# Designing a minibinder against a Burkholderiales N-acetyltransferase

The target is an N-acetyltransferase from Burkholderiales, or possibly one domain of it.

Target sequence: MEVTDNPQRQQFELRLDGQVAAIAQYRLQGDTIYFTHTEVQPGHEGQGLGSKIAKGALDNVKGRNLQVVAQCEFIAGYIAKHPEYGALLVK

Starting binder: QIVVYPPVREEEDDEVWYEYTLRITVDGVSYGFLLLVKPDTSSVDMSRRTADGTLFVRADFRDGEITGIDVELRR

All structures and binding outcomes here are predictions, and none has been checked by experiment.

## R23E

In the R23E variant, predicted recognition of the target is poorer than in the starting design. The binder's R23 forms a salt bridge with target E45, hydrogen-bonds to the V40 backbone and rests against P42. Glutamate keeps none of these contacts, probably because it is shorter and carries the same charge as E45.

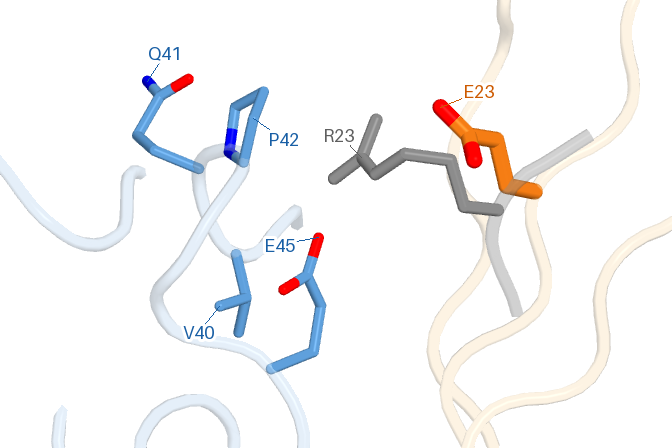
R23E near target V40, P42 and E45, with the old side chain in gray, the new one in orange and target residues in blue. In every panel, a dashed line is a polar contact in that particular model; the text counts only contacts that most of the models share.

## G32K

Swap in G32K and the modelled binding ends up weaker. Glycine only grazes the target, whereas lysine reaches target E39, the V40 backbone and E45. Meanwhile the binder's R23 loses its hold on target V40 and P42, so the lysine appears to compete for a site that is already occupied.

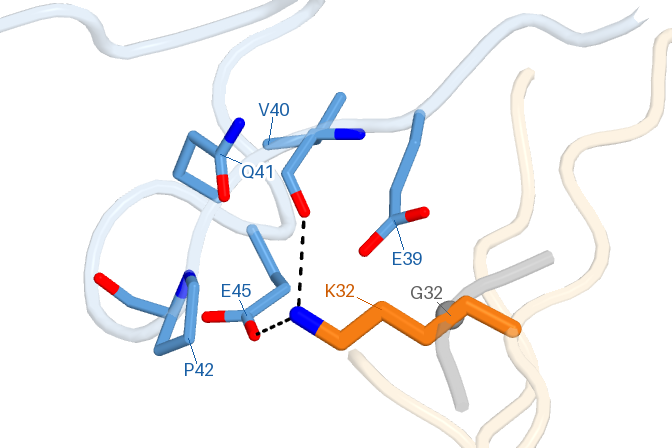
G32K beside target E39, V40, P42 and E45.

## E12Q + T21D

Carrying E12Q + T21D, the binder improves in predicted binding, and both changes go forward. Its Q12 lies against target K81 and H82, which E12 hardly reached. Its D21 keeps threonine's contact with target E45, adds V40 and hydrogen-bonds to the G46 backbone. Either change could account for the gain.

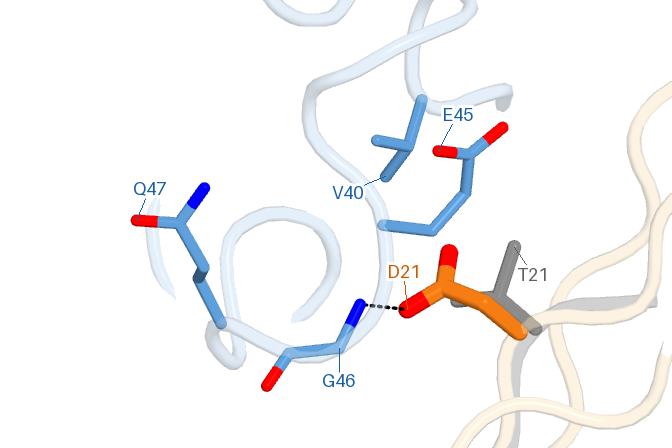
T21D with target V40, E45, G46 and Q47.

## Y5K

The prediction for Y5K is a large loss against the best design so far. The binder's Y5 sits in a loop, leaning on target E45. Lysine might seem a natural partner for that glutamate, but this variant cannot be placed reliably on the target, leaving no contacts to interpret.

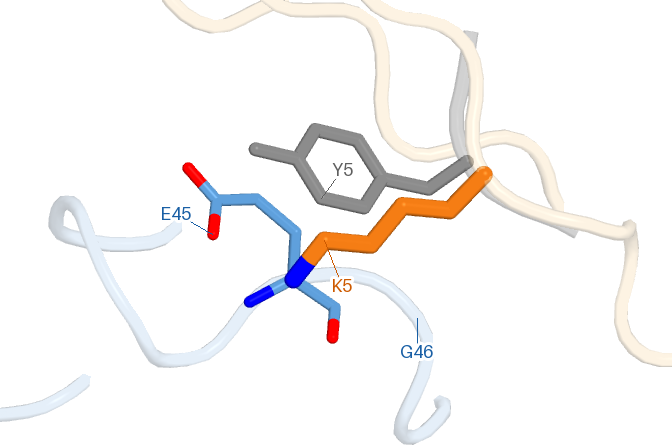
Y5K laid onto the earlier design's pose, near target E45 and G46.

## E10R + R23Y

The E10R + R23Y form is predicted to grip the target far less tightly. No dependable binding arrangement emerges. The changes remove the binder's side of the salt bridges from E10 to target K81 and from R23 to target E45. Lost charge pairing is a plausible cause, though their shares cannot be separated.

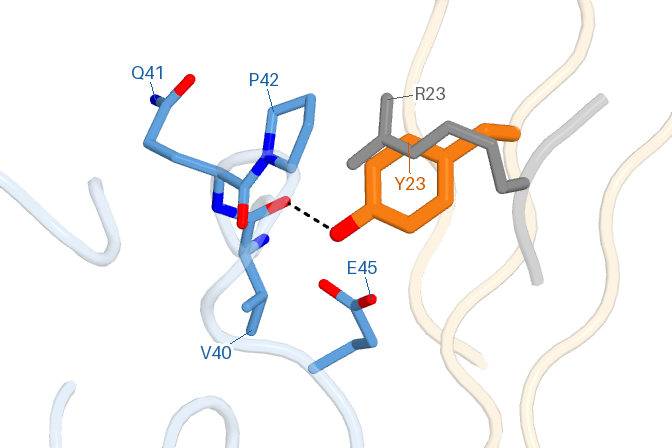
R23Y with target V40, P42 and E45.

## Y5R

The computed effect of Y5R on binding is detrimental. Arginine lies against target E45 just as tyrosine does, so the contacts do not explain the loss. As with lysine, a positive charge near this glutamate is no substitute for the tyrosine.

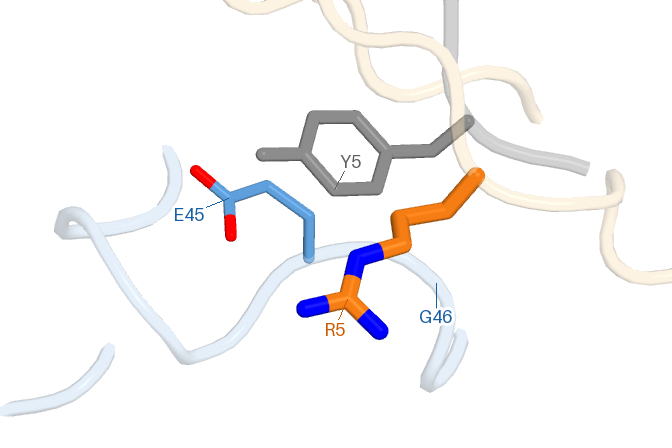
Y5R beside target E45 and G46.

## Y5F + E19A + L36F

With Y5F + E19A + L36F, modelled recognition is poorer than in the best design so far. The binder's F5 still meets target E45, and its F36 keeps leucine's contacts with target F74, G77 and Y78 while adding K81. Alanine, however, gives up everything binder E19 does, including hydrogen bonds to target S51 and the backbone of G50 and S51. That is the likeliest cost, although it is not isolated here.

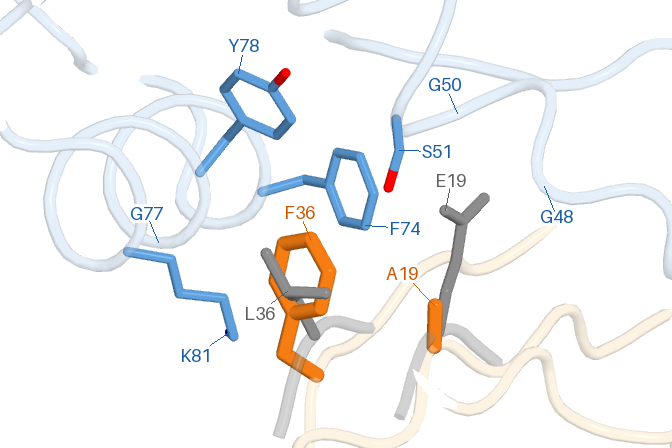
L36F and E19A among target G50, S51, F74, Y78 and K81.

## L36H

Put in L36H and the design is expected to bind more weakly. Histidine stays against target F74 and Y78 but loses G77, and a new hydrogen bond from binder Q12 to target H82 does not compensate. This aromatic face of the target helix probably suits nonpolar leucine better than a polar ring.

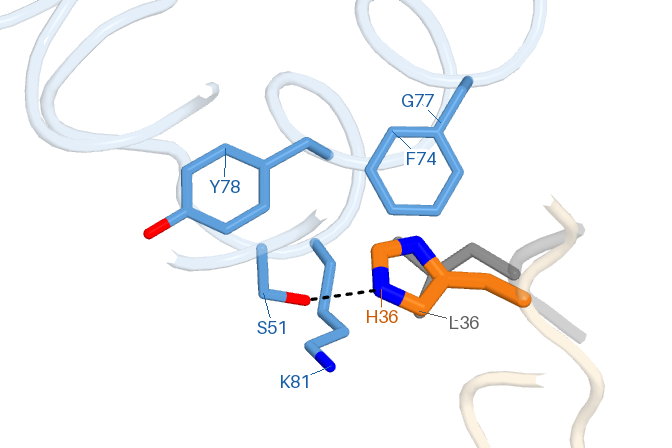
L36H facing target F74, G77 and Y78.

## E19F + L34V

Carrying E19F + L34V, the binder is impaired in predicted binding. Its F19 touches target S51, F74 and K81 but cannot make glutamate's hydrogen bonds. Its V34 keeps target T38, E39, V40 and F74 while losing G50. Contacts gained elsewhere, with target H37 and K81, fail to rescue the variant, which again suggests that binder E19 matters.

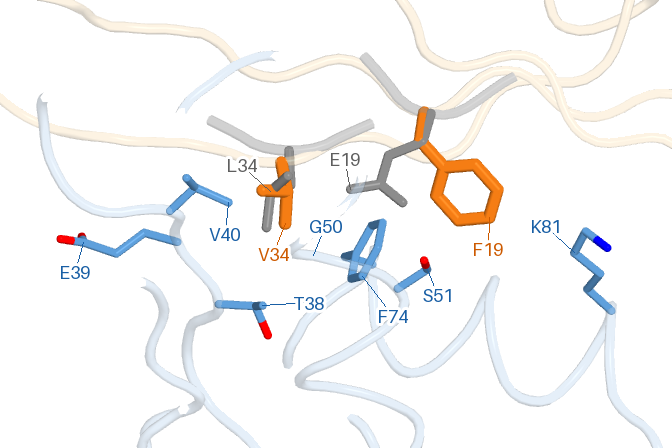
L34V and E19F with target T38, V40, G50, S51 and F74.

## E10D + E19M + L34K

For E10D + E19M + L34K, the computed result is a large loss. The binder finds no trustworthy placement, so any explanation is inference. Aspartate shortens the reach toward target K81, methionine removes the carboxylate at target G50 and S51, and lysine brings charge toward the target's nonpolar V40 and F74.

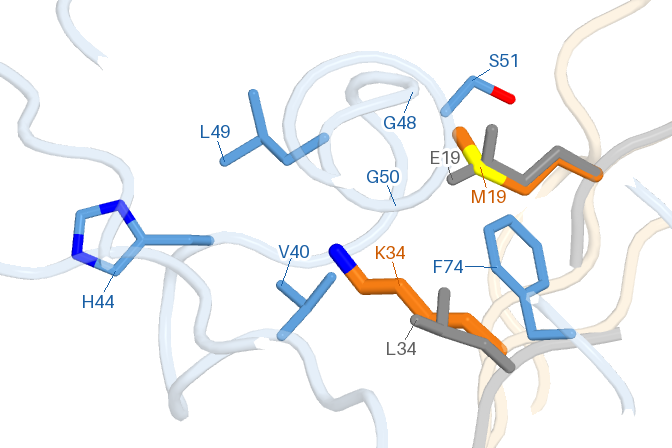
L34K and E19M laid onto the earlier design's pose, near target V40, G50, S51 and F74.

## Y5H + D21Y

The Y5H + D21Y form holds the target much less tightly in the model. Both new side chains still touch target E45, but binder Y21 lacks aspartate's hydrogen bond to the target's G46 backbone. Binder R23 also lets go of target V40 and P42, and binder R48 loses a hydrogen bond to target H37. The bulky tyrosine may disturb its neighbor on the strand, R23.

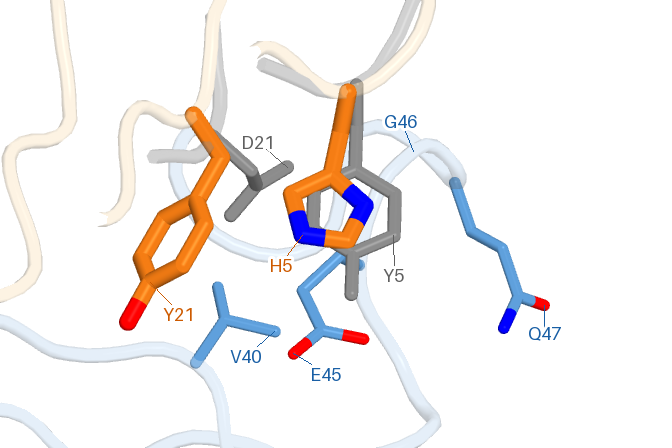
D21Y and Y5H beside target V40, E45 and G46.

## Y5R + D21M + R48H

The predicted effect of Y5R + D21M + R48H is strongly detrimental. Methionine loses target V40 and the G46 backbone bond, while histidine keeps touching target H37 but gives up the hydrogen bond to it and the salt bridge with E39. Y5R is unfavorable by itself, and these lost polar contacts plausibly deepen the damage.

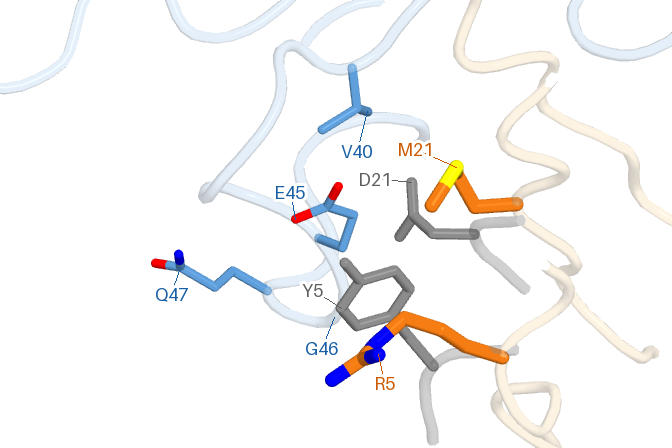
D21M and Y5R near target V40, E45 and G46.

## L35A

In the L35A variant, predicted recognition improves over the best design so far, and the change is kept. Leucine and alanine both merely brush target F74. The new contacts lie along the same binder strand, where G32 makes a backbone hydrogen bond to target H37 and F33 settles against that histidine. The smaller side chain may let the strand seat better.

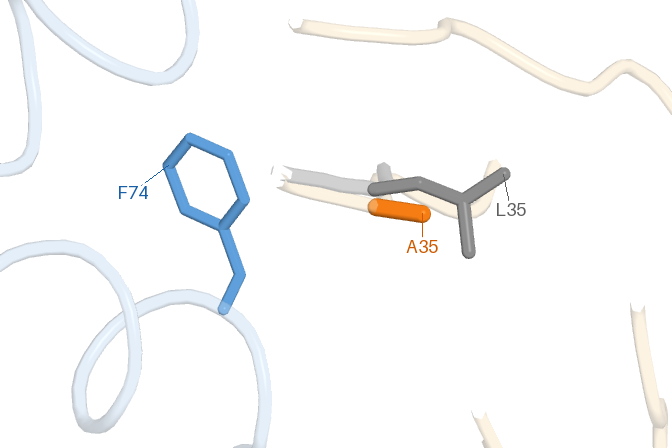
L35A next to target F74.

## Q12N + E19S

Swap in Q12N + E19S and the computed binding ends up far weaker. Asparagine preserves glutamine's hydrogen bond to the target's K81 backbone, but serine seems too short to replace glutamate at target G50 and S51. Binder E10 now bonds to target S51 and drops its salt bridge with K81. The contacts point mainly to E19S, without proving it.

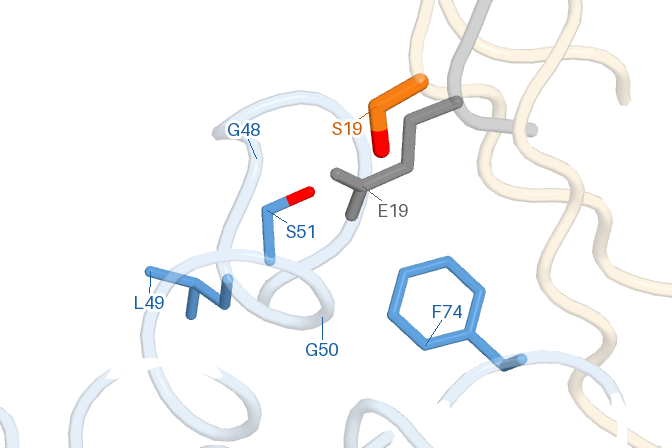
E19S with target G48, G50, S51 and F74.

## G32E + A35F

With G32E + A35F, the binder is expected to bind less well. Its E32 reaches the target's V40 backbone but sits near the like-charged E39, and its F35 still scarcely meets target F74. The contacts from binder positions 32 and 33 to target H37 disappear, as does the bond from binder D21 to target G46. Repulsion, renewed bulk at position 35, or both could be responsible.

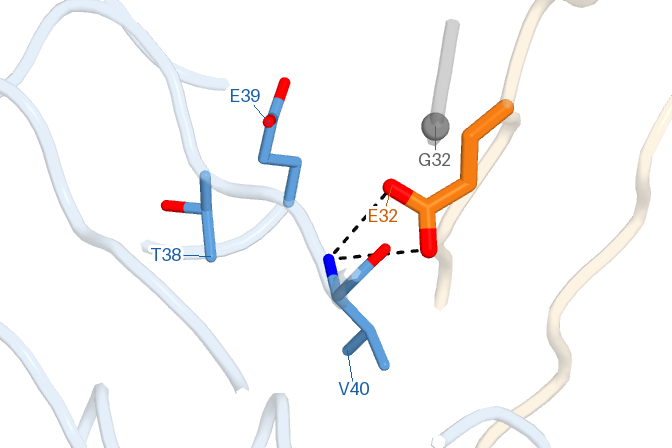
G32E beside target T38, E39 and V40.

## E10Y + L34A + F61L

The prediction for E10Y + L34A + F61L is a gain, and all three changes go forward. Binder Y10 rests against target K81 in place of the salt bridge. Binder A34 retains only target F74 from leucine's broad footprint, and position 61 has no lasting target contact before or after. Binder W17 picks up target A80, while binder L36 loses target G77. These contacts do not readily explain the gain, and no single change can take the credit.

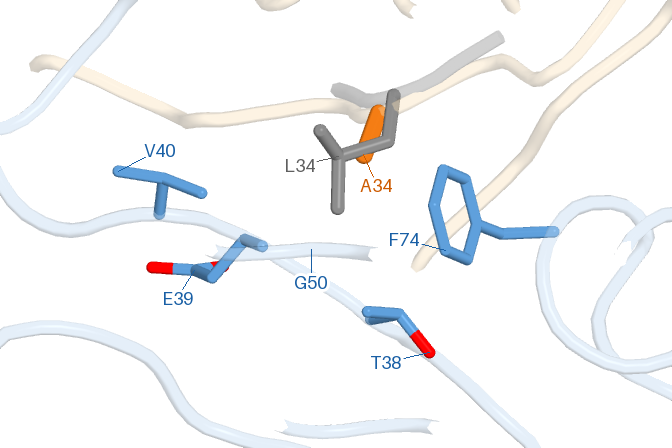
L34A with target T38, E39, V40, G50 and F74.

## Q12E

The Q12E form is predicted to grip the target about as tightly as the best design so far, so Q12 stays. Glutamate trades hydrogen bonds with target K81 for a salt bridge to it. This reversal hints that T21D supplied the earlier paired gain, although the surrounding design has since changed.

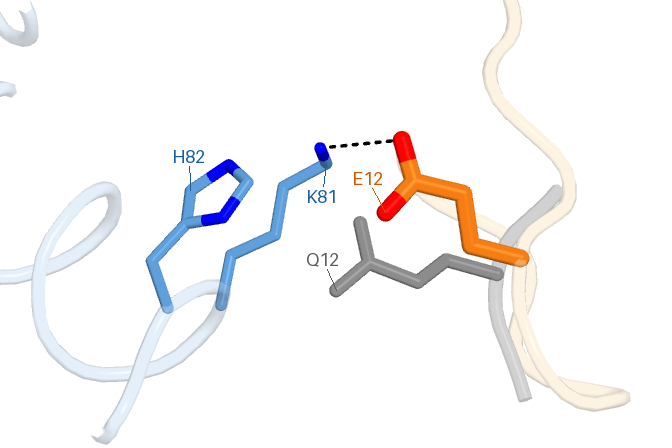
Q12E near target K81 and H82.

## What the predictions favor

The best design overall carries E10Y + Q12 in place of the original glutamates, together with T21D + L34A + L35A + F61L. It is predicted to bind far better than the start, with a confidently modelled interface.

Final binder: QIVVYPPVRYEQDDEVWYEYDLRITVDGVSYGFAALVKPDTSSVDMSRRTADGTLFVRADLRDGEITGIDVELRR

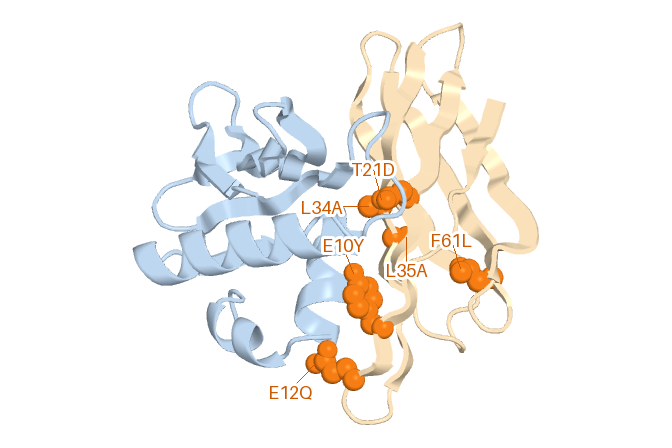
The final complex, with the target in pale blue, the binder in pale orange and side chains that differ from the start as orange spheres.

The predictions favor a binder that hydrogen-bonds to the target's backbone between V40 and S51. That means glutamate at binder position 19 for target G50 and S51, aspartate at 21 for G46, and arginine at 23 for V40 and the charge of E45. Every variant that replaces one of these fares worse, though only R23 is changed alone. Binder R48, paired with target E39, also looks worth keeping.

Around these polar contacts, the models favor binder Y5 against target E45 and nonpolar binder L36 against target F74 and Y78. Target K81 is met by the binder's aromatic Y10 and W17, and by either glutamine or glutamate at 12. The binder strand that meets target H37 does well with small residues: glycine at 32, alanine at 35 and, at least in combination, alanine at 34.

The binder changes to avoid are a positive charge at 5, a charge reversal at 23, histidine at 36 and probably any long charged side chain at 32. An added contact is of little use if it displaces one already in place.